The target is UPF0102 protein FP828_01790, from bacteria.

Target sequence: MVSEKRISGNLAEDKACSFLEEQGFKIICRNFAVRLGEIDIIAADGEELCFIEVKSSKGGFLPPELKVNKIKQRKIIKTASIYMGKEGKSFNSFRFDVIAFDRGEIRYYRDAFTADI

Starting minibinder: SLREAVERFVEASKEFMEEKGIEKVVYGLVAFILVKQLRKALEEAGYSEEKVKEITDMAWELFAPWLKEVFKEVEEELSQ

The predicted pose of the binder on its target:
């Protein structure tokens, strides 16, 4: 359903958060931003820290790592590093995930990309 | 002492990051990975869950002020 009012990424993020909560995740924060970049959703999956990018897939079925290009991946990794330096104590592991929407259907990609260091 | 051992781990970790030429912007991520590896090694050595937490919490307490200064430097460089 398409509203005549402006539709934004906030709707997609709201749906992504609801989906994650149904899966047992705890949403820590949304739209975490520093000068280096931003992360759409930071969530806890038990003791694992998840950095989640939300994408609207306009009919594309690209592999997970291609849904977020290398430039964007790098920004997410740098932003996550800032977050982990402040809050990492509470978590035992981390990963980078992607949630994509394809005609209203949620596709969740665990470990969509990794930090190369 | 235990504190001295953790101090050596943290200082070695800092040296590792500098020696390998790791970008300062990702020091938080690298520190997290190194603490995760420490946790695993302690578990394999048979330390209790409580002791592992005590040791890794101490490591984070020693990393935190240094990482704060590193990130301040990174933020300042981006403003140029």
């Amino acid at each position: 359903m398409v509203s005549e009012k402006r539709i934004s990424g906030n709707l997609a993020e709201d749906k992504a958060c609801s989906f994650l909560e149904e899966q047992g995740f705890k949403i820590i924060c949304r739209n975490f931003a520093v000068r280096l970049g931003e992360i759409d959703i930071i969530a806890a999956d038990g003791e694992e820290l998840c950095f989640i990018e939300v994408k609207s897939s306009k009919g594309g079925f690209l592999p997970p790592e291609l849904k977020v290009n290398k430039i964007k991946q790098r920004k997410i990794i740098k932003t996550a590093s800032i977050y982990m330096g402040k809050e990492g104590k509470s978590f035992n592991s981390f990963r980078f995930d992607v949630i994509a929407f394809d005609r209203g259907e949620i596709r969740y990609y665990r470990d969509a990309f990794t930090a190369d260091i | 002492s235990l504190r001295e051992a953790v101090e050596r781990f943290v200082e070695a970790s800092k040296e590792f990051m500098e020696e390998k030429g790791i970008e300062k912007v990702v020091y938080g991520l690298v520190a997290f990975i190194l603490v995760k590896q420490l946790r695993k090694a302690l578990e394999e050595a048979g330390y209790s869950e409580e002791k592992v937490k005590e040791i890794t919490d101490m490591a984070w307490e020693l990393f935190a002020p240094w990482l704060k200064e590193v990130f301040k430097e990174v933020e300042e460089e981006l403003s140029q």

All the structures and binding outcomes that follow are computed predictions, not measurements.

The first mutant is L29Y+D57Q. On the binder's second helix, Leu29 sits against the target's Ser81, Met84, Phe94 and Ile117, while Asp57, on the third helix, touches the target's Lys89. The result is a predicted loss, so the starting design remains the current lead. The mutant cannot be placed on the target with any confidence, which leaves no new contacts to inspect. Tyrosine may be too large or polar for that greasy patch, but either mutation could be responsible.

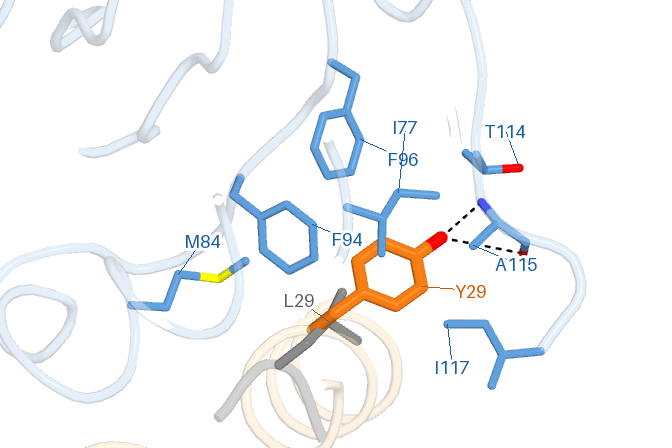
L29Y near the target's Met84, Phe94 and Ile117, with the old side chain in gray, the new one in orange and target residues in blue. These views use one predicted model apiece and draw its polar contacts as dashes; a bond that most other predictions lack is treated as absent in the text.

In K36Q+E61D, both original residues are on the fringe: the binder's Lys36 only grazes the target's Asn92 and Ser93, and its Glu61 has no lasting partner. This pair brings a predicted gain and becomes the current lead. Gln36 hydrogen-bonds to the backbone of the target's Phe91 and leans on Asn92, although the binder's Arg39 loses its hydrogen bond to that asparagine. Asp61 forms a salt bridge with the target's Lys89, perhaps because the shorter side chain positions the same charge better. Either new interaction could account for the gain.

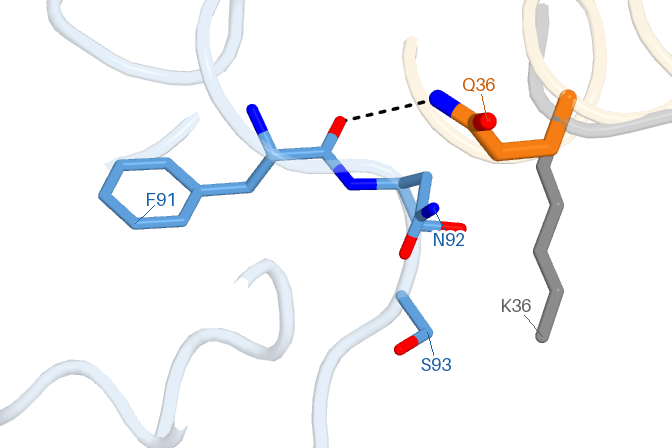
K36Q beside the target's Phe91, Asn92 and Ser93.

L67K+L78R changes two leucines on the binder's third helix, one resting on the target's Gly85 and the other on its Arg35 and Leu36. A predicted loss follows. Lys67 adds a hydrogen bond to the Gly85 backbone, but Arg78 brings a positive charge close to the target's Arg35. Repulsion between the arginines is a plausible cost.

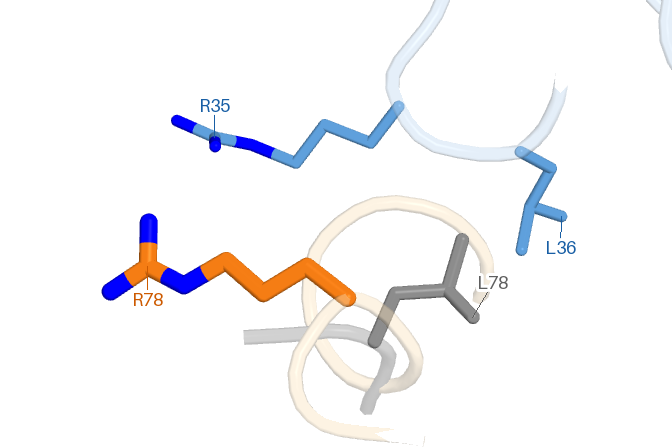
L78R with the target's Arg35 and Leu36.

Q36S+L78E replaces that same Leu78, along with the glutamine bonded to the target's Phe91 backbone. The predicted gain is large, and both mutations join Asp61 in the current lead. Ser36 bonds to the backbone of the target's Asn92, and the binder's Arg39 recovers its own hydrogen bond to that residue, possibly because serine leaves it more room. Glu78 still touches the target's Leu36. Its negative charge may suit the nearby Arg35, though no salt bridge appears.

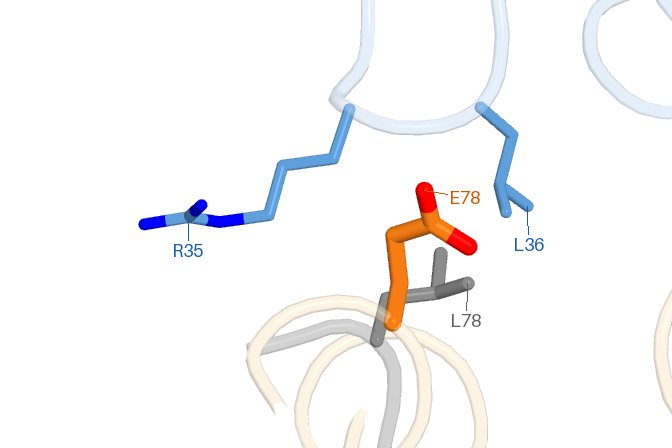
L78E alongside target residues Arg35 and Leu36.

W60D+F71Y alters two aromatics on the third helix. Trp60 covers the target's Gly88 and Lys89, and Phe71 lies on its Ile82 and Gly85. This one comes out as a predicted loss. Tyr71 makes new hydrogen bonds to the target's Ser81, but Asp60 touches only Lys89. A glycine leaves a flat stretch of helix exposed, and taking a broad ring off it may cost more than the new bonds return.

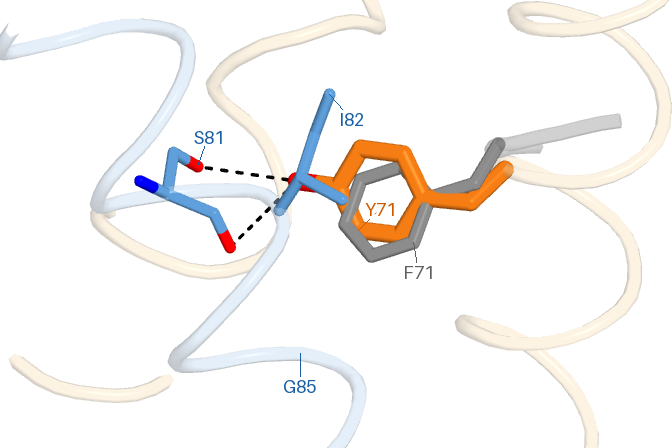
F71Y near the target's Ser81, Ile82 and Gly85.

F32P acts on the binder's second helix, where Phe32 nestles among the target's Met84, Gly88, Phe91, Asn92, Ser93 and Phe94. The mutation gives a predicted loss. Proline reaches only Met84, and the binder's Val26 and Leu29 lose their backbone hydrogen bonds to the target's Ser81. The missing ring probably matters, and proline, which lacks a backbone NH, may also distort the helix.

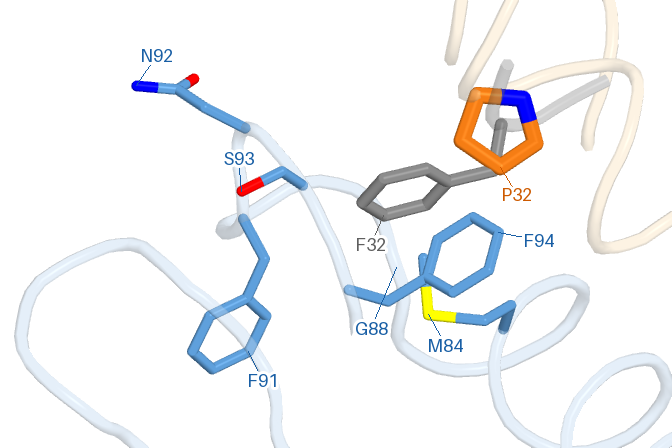
F32P among the target's Met84, Gly88, Phe91 and Phe94.

V26A trims a binder residue whose contact with the target's Ser81 is a backbone hydrogen bond. Predicted binding is essentially unchanged, and the current lead keeps valine. Ala26 only brushes Ser81, and a salt bridge between the binder's Glu23 and the target's Arg74 disappears, suggesting that neither interaction is decisive here.

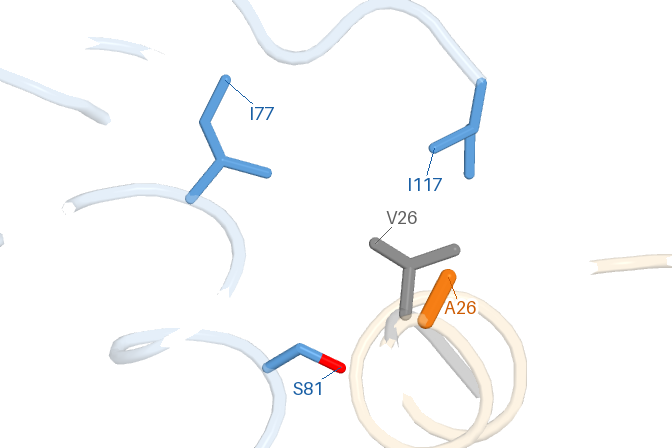
V26A with the target's Ile77, Ser81 and Ile117.

G28M adds a side chain at the binder's Gly28, which also meets the target's Ser81 through a backbone hydrogen bond. The outcome is a predicted loss. Methionine reaches the target's Met84 and Gly85, but the neighboring Leu29 comes away from the target's Ala115 and Ile117, and the binder's Val26 loses its hydrogen bond. The added bulk seems to change how the helix sits.

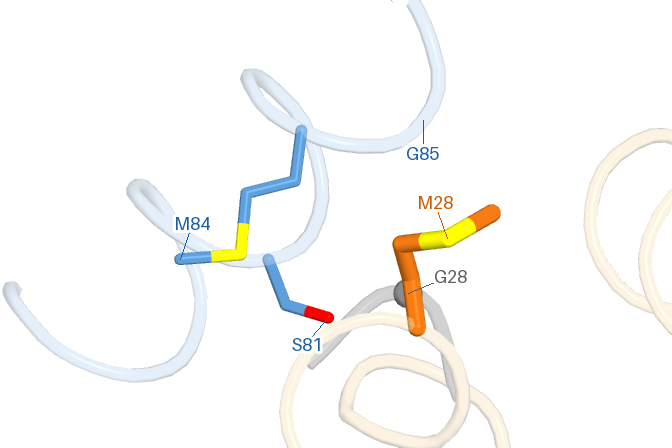
G28M beside the target's Ser81, Met84 and Gly85.

W60Y+E78R exchanges the tryptophan over the target's Gly88 and Lys89 and the glutamate against its Leu36. Together they produce a large predicted loss. Both new side chains keep those partners, so the contacts explain little. Reversing the charge near the target's Arg35 is a reasonable suspect, given the earlier arginine mutant, but the smaller ring at binder position 60 may contribute.

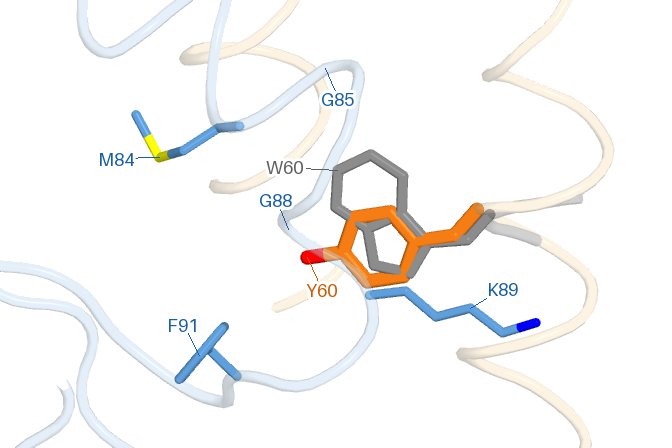
W60Y near target residues Met84, Gly88 and Lys89.

F32T+W60D replaces the binder's Phe32, which spans the target surface from Met84 to Phe94, and its Trp60, which lies over Gly88 and Lys89. Here the predicted loss is large. Thr32 retains only the target's Met84, and Asp60 hardly reaches Lys89. Two short polar side chains probably cannot bury the surface that the rings covered.

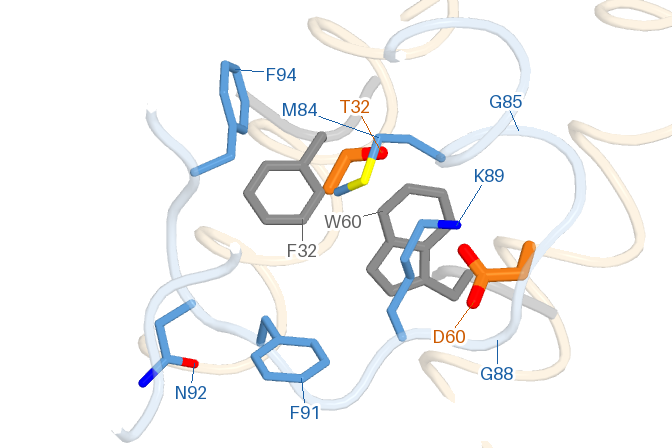
F32T+W60D with the target's Met84, Gly88, Lys89 and Phe94.

L29F changes only the binder leucine seated among the target's Ser81, Met84, Phe94, Ala115 and Ile117. It causes a large predicted loss. The ring actually touches more of the target, adding Ile77, Ala80 and Phe96. Meanwhile the binder's Ile33 loses the target's Phe94, and its Val26 loses the bond to Ser81. An oversized side chain can collect contacts while spoiling the fit of its neighbors, which may be happening here.

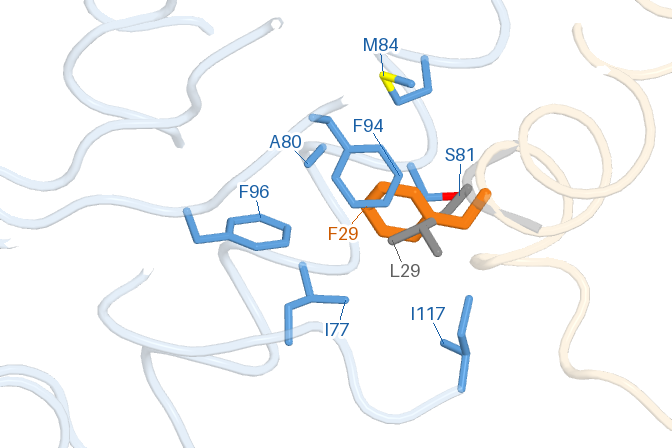
L29F among the target's Ile77, Ala80, Met84, Phe94 and Phe96.

F32Y+F71H makes two binder rings more polar, the first lying between the target's Met84 and Phe94 and the second on its Ile82 and Gly85. The pair shows a large predicted loss. Tyr32 keeps the old contacts and adds hydrogen bonds to the backbone of the target's Phe91 and Asn92, while His71 holds Ile82 but lets go of Gly85. The contacts offer no clear cause, though stripping water from polar groups can cost more than their new bonds repay.

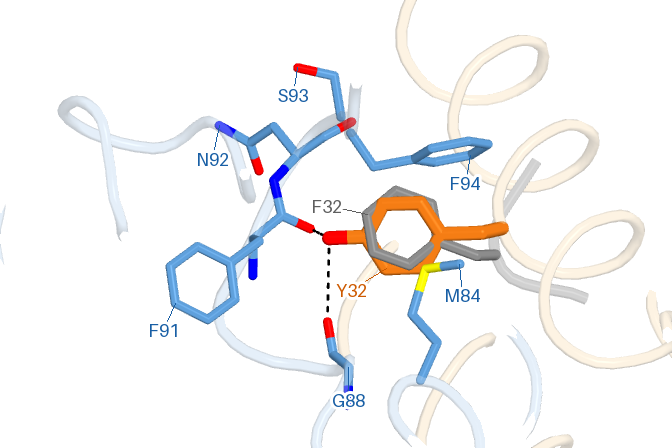
F32Y beside the target's Met84, Phe91, Asn92 and Phe94.

F32H+D57W puts a different ring in that same Phe32 site and replaces the aspartate touching the target's Lys89. There is no clear predicted change, so neither mutation is kept. His32 preserves most of phenylalanine's packing and bonds to the target's Phe91 backbone, while Trp57 lies against Lys89 and bonds to its backbone. Histidine may be an adequate flat substitute, or tryptophan may be offsetting its cost.

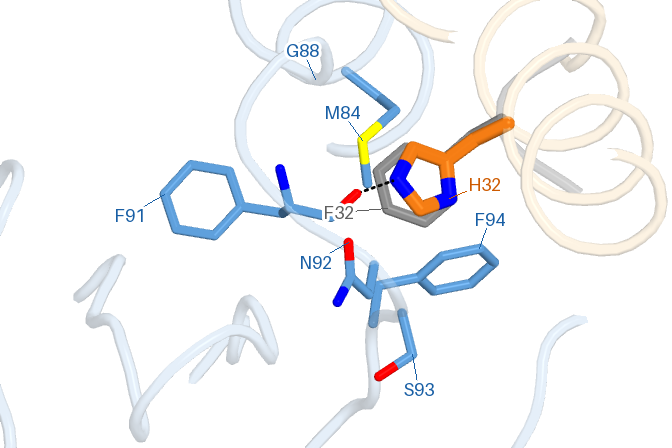
F32H with the target's Met84, Gly88, Phe91 and Phe94.

V26L lengthens the binder valine that has a backbone hydrogen bond to the target's Ser81. This yields a predicted gain, and Leu26 enters the current lead. The bond survives, leucine reaches the target's Lys78, and the binder's Val25 picks up the target's Ile82. Lysine has a long hydrocarbon stem beneath its charge, so extra nonpolar packing is a likely explanation.

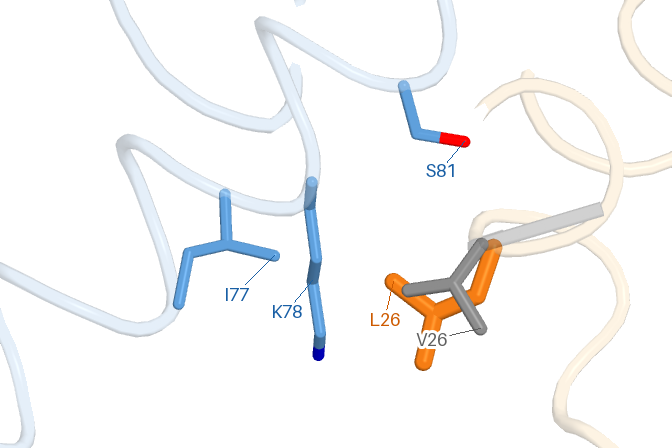
V26L near the target's Ile77, Lys78 and Ser81.

W60L+D61E changes adjacent binder residues: the tryptophan on the target's Gly88 and Lys89, and the aspartate paired with that lysine. A large predicted loss results. Leu60 touches the target's Lys89 and Ser90 but leaves Gly88, Glu61 makes no salt bridge, and the binder's Phe32 slips off the target's Gly88 and Asn92. Weaker packing and the broken charge pair could both contribute.

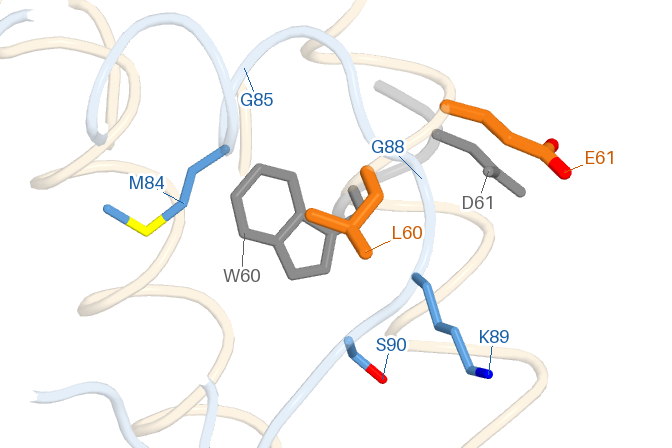
W60L+D61E alongside the target's Gly88, Lys89 and Ser90.

L29V+F71I shrinks the leucine facing the target's Met84 and Phe94 and the phenylalanine on its Ile82. Predicted binding stays about level, and the current lead stands. Val29 keeps all of leucine's partners except Ala115. Ile71 touches the target's Ile82, Gly85 and Lys86, and the binder's Glu75 gains a salt bridge to that lysine. Smaller nonpolar residues appear tolerable at these sites, at least together.

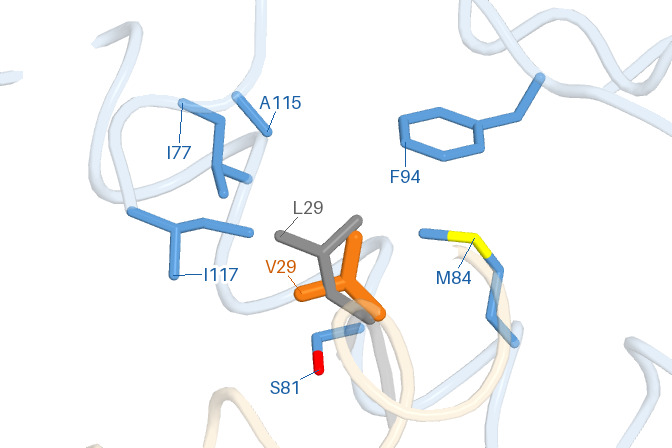
L29V among the target's Ser81, Met84, Phe94, Ala115 and Ile117.

L29W puts the largest side chain where leucine meets the target's Met84, Phe94 and Ile117. The prediction is a large loss. Tryptophan retains the old partners, adds the target's Ile77, Ala80 and Phe96, and hydrogen-bonds to the Ile77 backbone. Nothing in those contacts explains the drop, but alongside L29F it suggests a pocket too tight to take an aromatic ring comfortably.

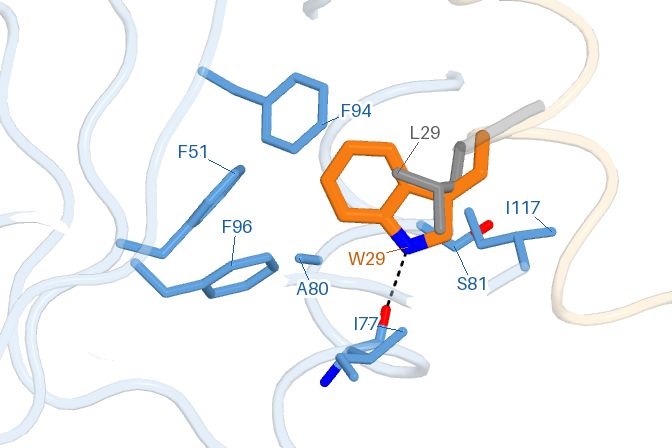
L29W with the target's Ile77, Ala80, Phe94 and Phe96.

V25A+E78L shortens the binder's Val25, which touches the target's Leu36, Lys78 and Ile82, and replaces its Glu78, which rests on the target's Arg35 and Leu36. The predicted effect is roughly neutral, and neither mutation carries forward. Ala25 keeps the lysine contact and its backbone bond to the target's Ser81, while the new leucine has the same partners as glutamate. The binder's Val74 also meets the target's Leu36, perhaps making up for lost packing. Glutamate therefore does not look essential at binder position 78.

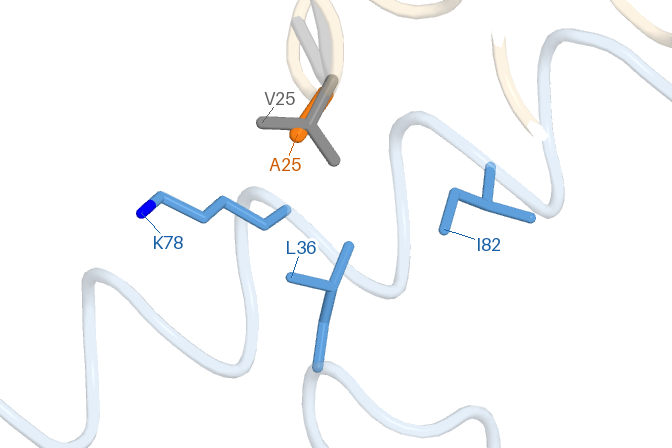
V25A near the target's Leu36, Lys78 and Ile82.

F32V+E78I swaps in branched side chains for the ring between the target's Met84 and Phe94 and the glutamate by its Arg35 and Leu36. The mutant suffers a large predicted loss. Val32 touches only Met84 and Phe94, Ile78 touches only Leu36, and the binder's Val25 loses its own contact with that leucine. An underfilled Phe32 site would fit the proline and threonine results, although the two mutations cannot be separated here.

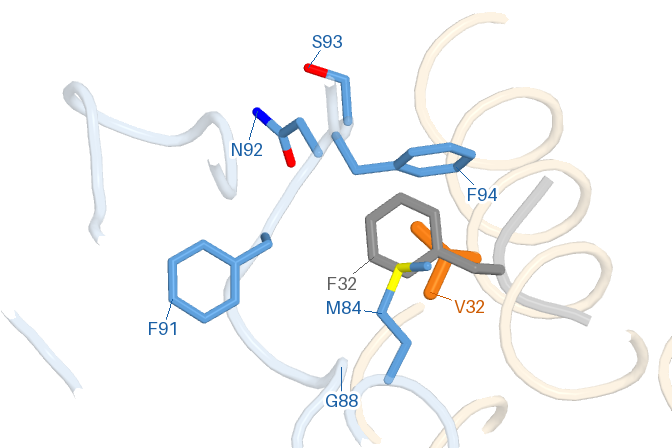
F32V beside the target's Met84, Gly88, Asn92 and Phe94.

The best design overall is the lead established by V26L. Relative to the start it carries V26L+K36S+E61D+L78E, with a confidently modelled interface and a large predicted gain.

Final sequence: SLREAVERFVEASKEFMEEKGIEKVLYGLVAFILVSQLRKALEEAGYSEEKVKEITDMAWDLFAPWLKEVFKEVEEEESQ

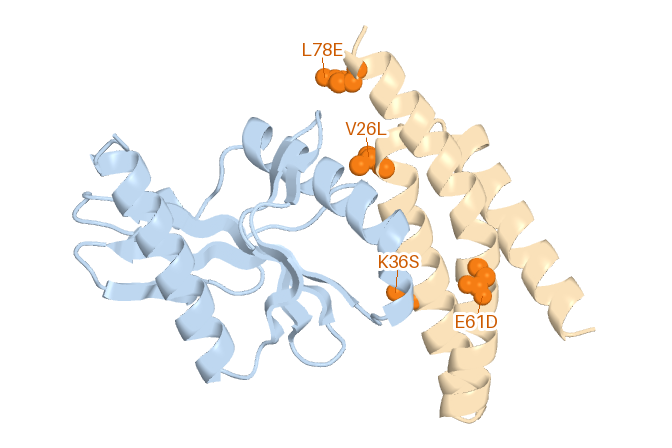
The whole final complex, with the target in pale blue, the binder in pale orange and side chains that differ from the start as orange spheres.

The predictions favor a binder whose second helix fits closely against the target's Ser81, Met84 and Phe94. On the binder, that means glycine at 28, a modest aliphatic residue such as leucine at 29, and a flat ring at 32, where phenylalanine is the best-supported choice. Leucine at 26 extends the packing to the target's Lys78 and is the only gain traced to a single mutation.

Around that core, the favored binder has Ser36 and Arg39 hydrogen-bonding to the target's Asn92, Trp60 covering the target's Gly88 and Lys89, and Asp61 pairing with the same lysine. A nonpolar residue at binder position 71 and glutamate or leucine at 78 complete the pattern, though the evidence on these outer positions comes from paired mutations, and Arg39 itself is never varied. The predictions argue against methionine's bulk at 28, aromatics at 29, and proline or small branched residues at 32. Every mutant that removes Trp60 or puts arginine at 78, near the target's Arg35, also shows a predicted loss.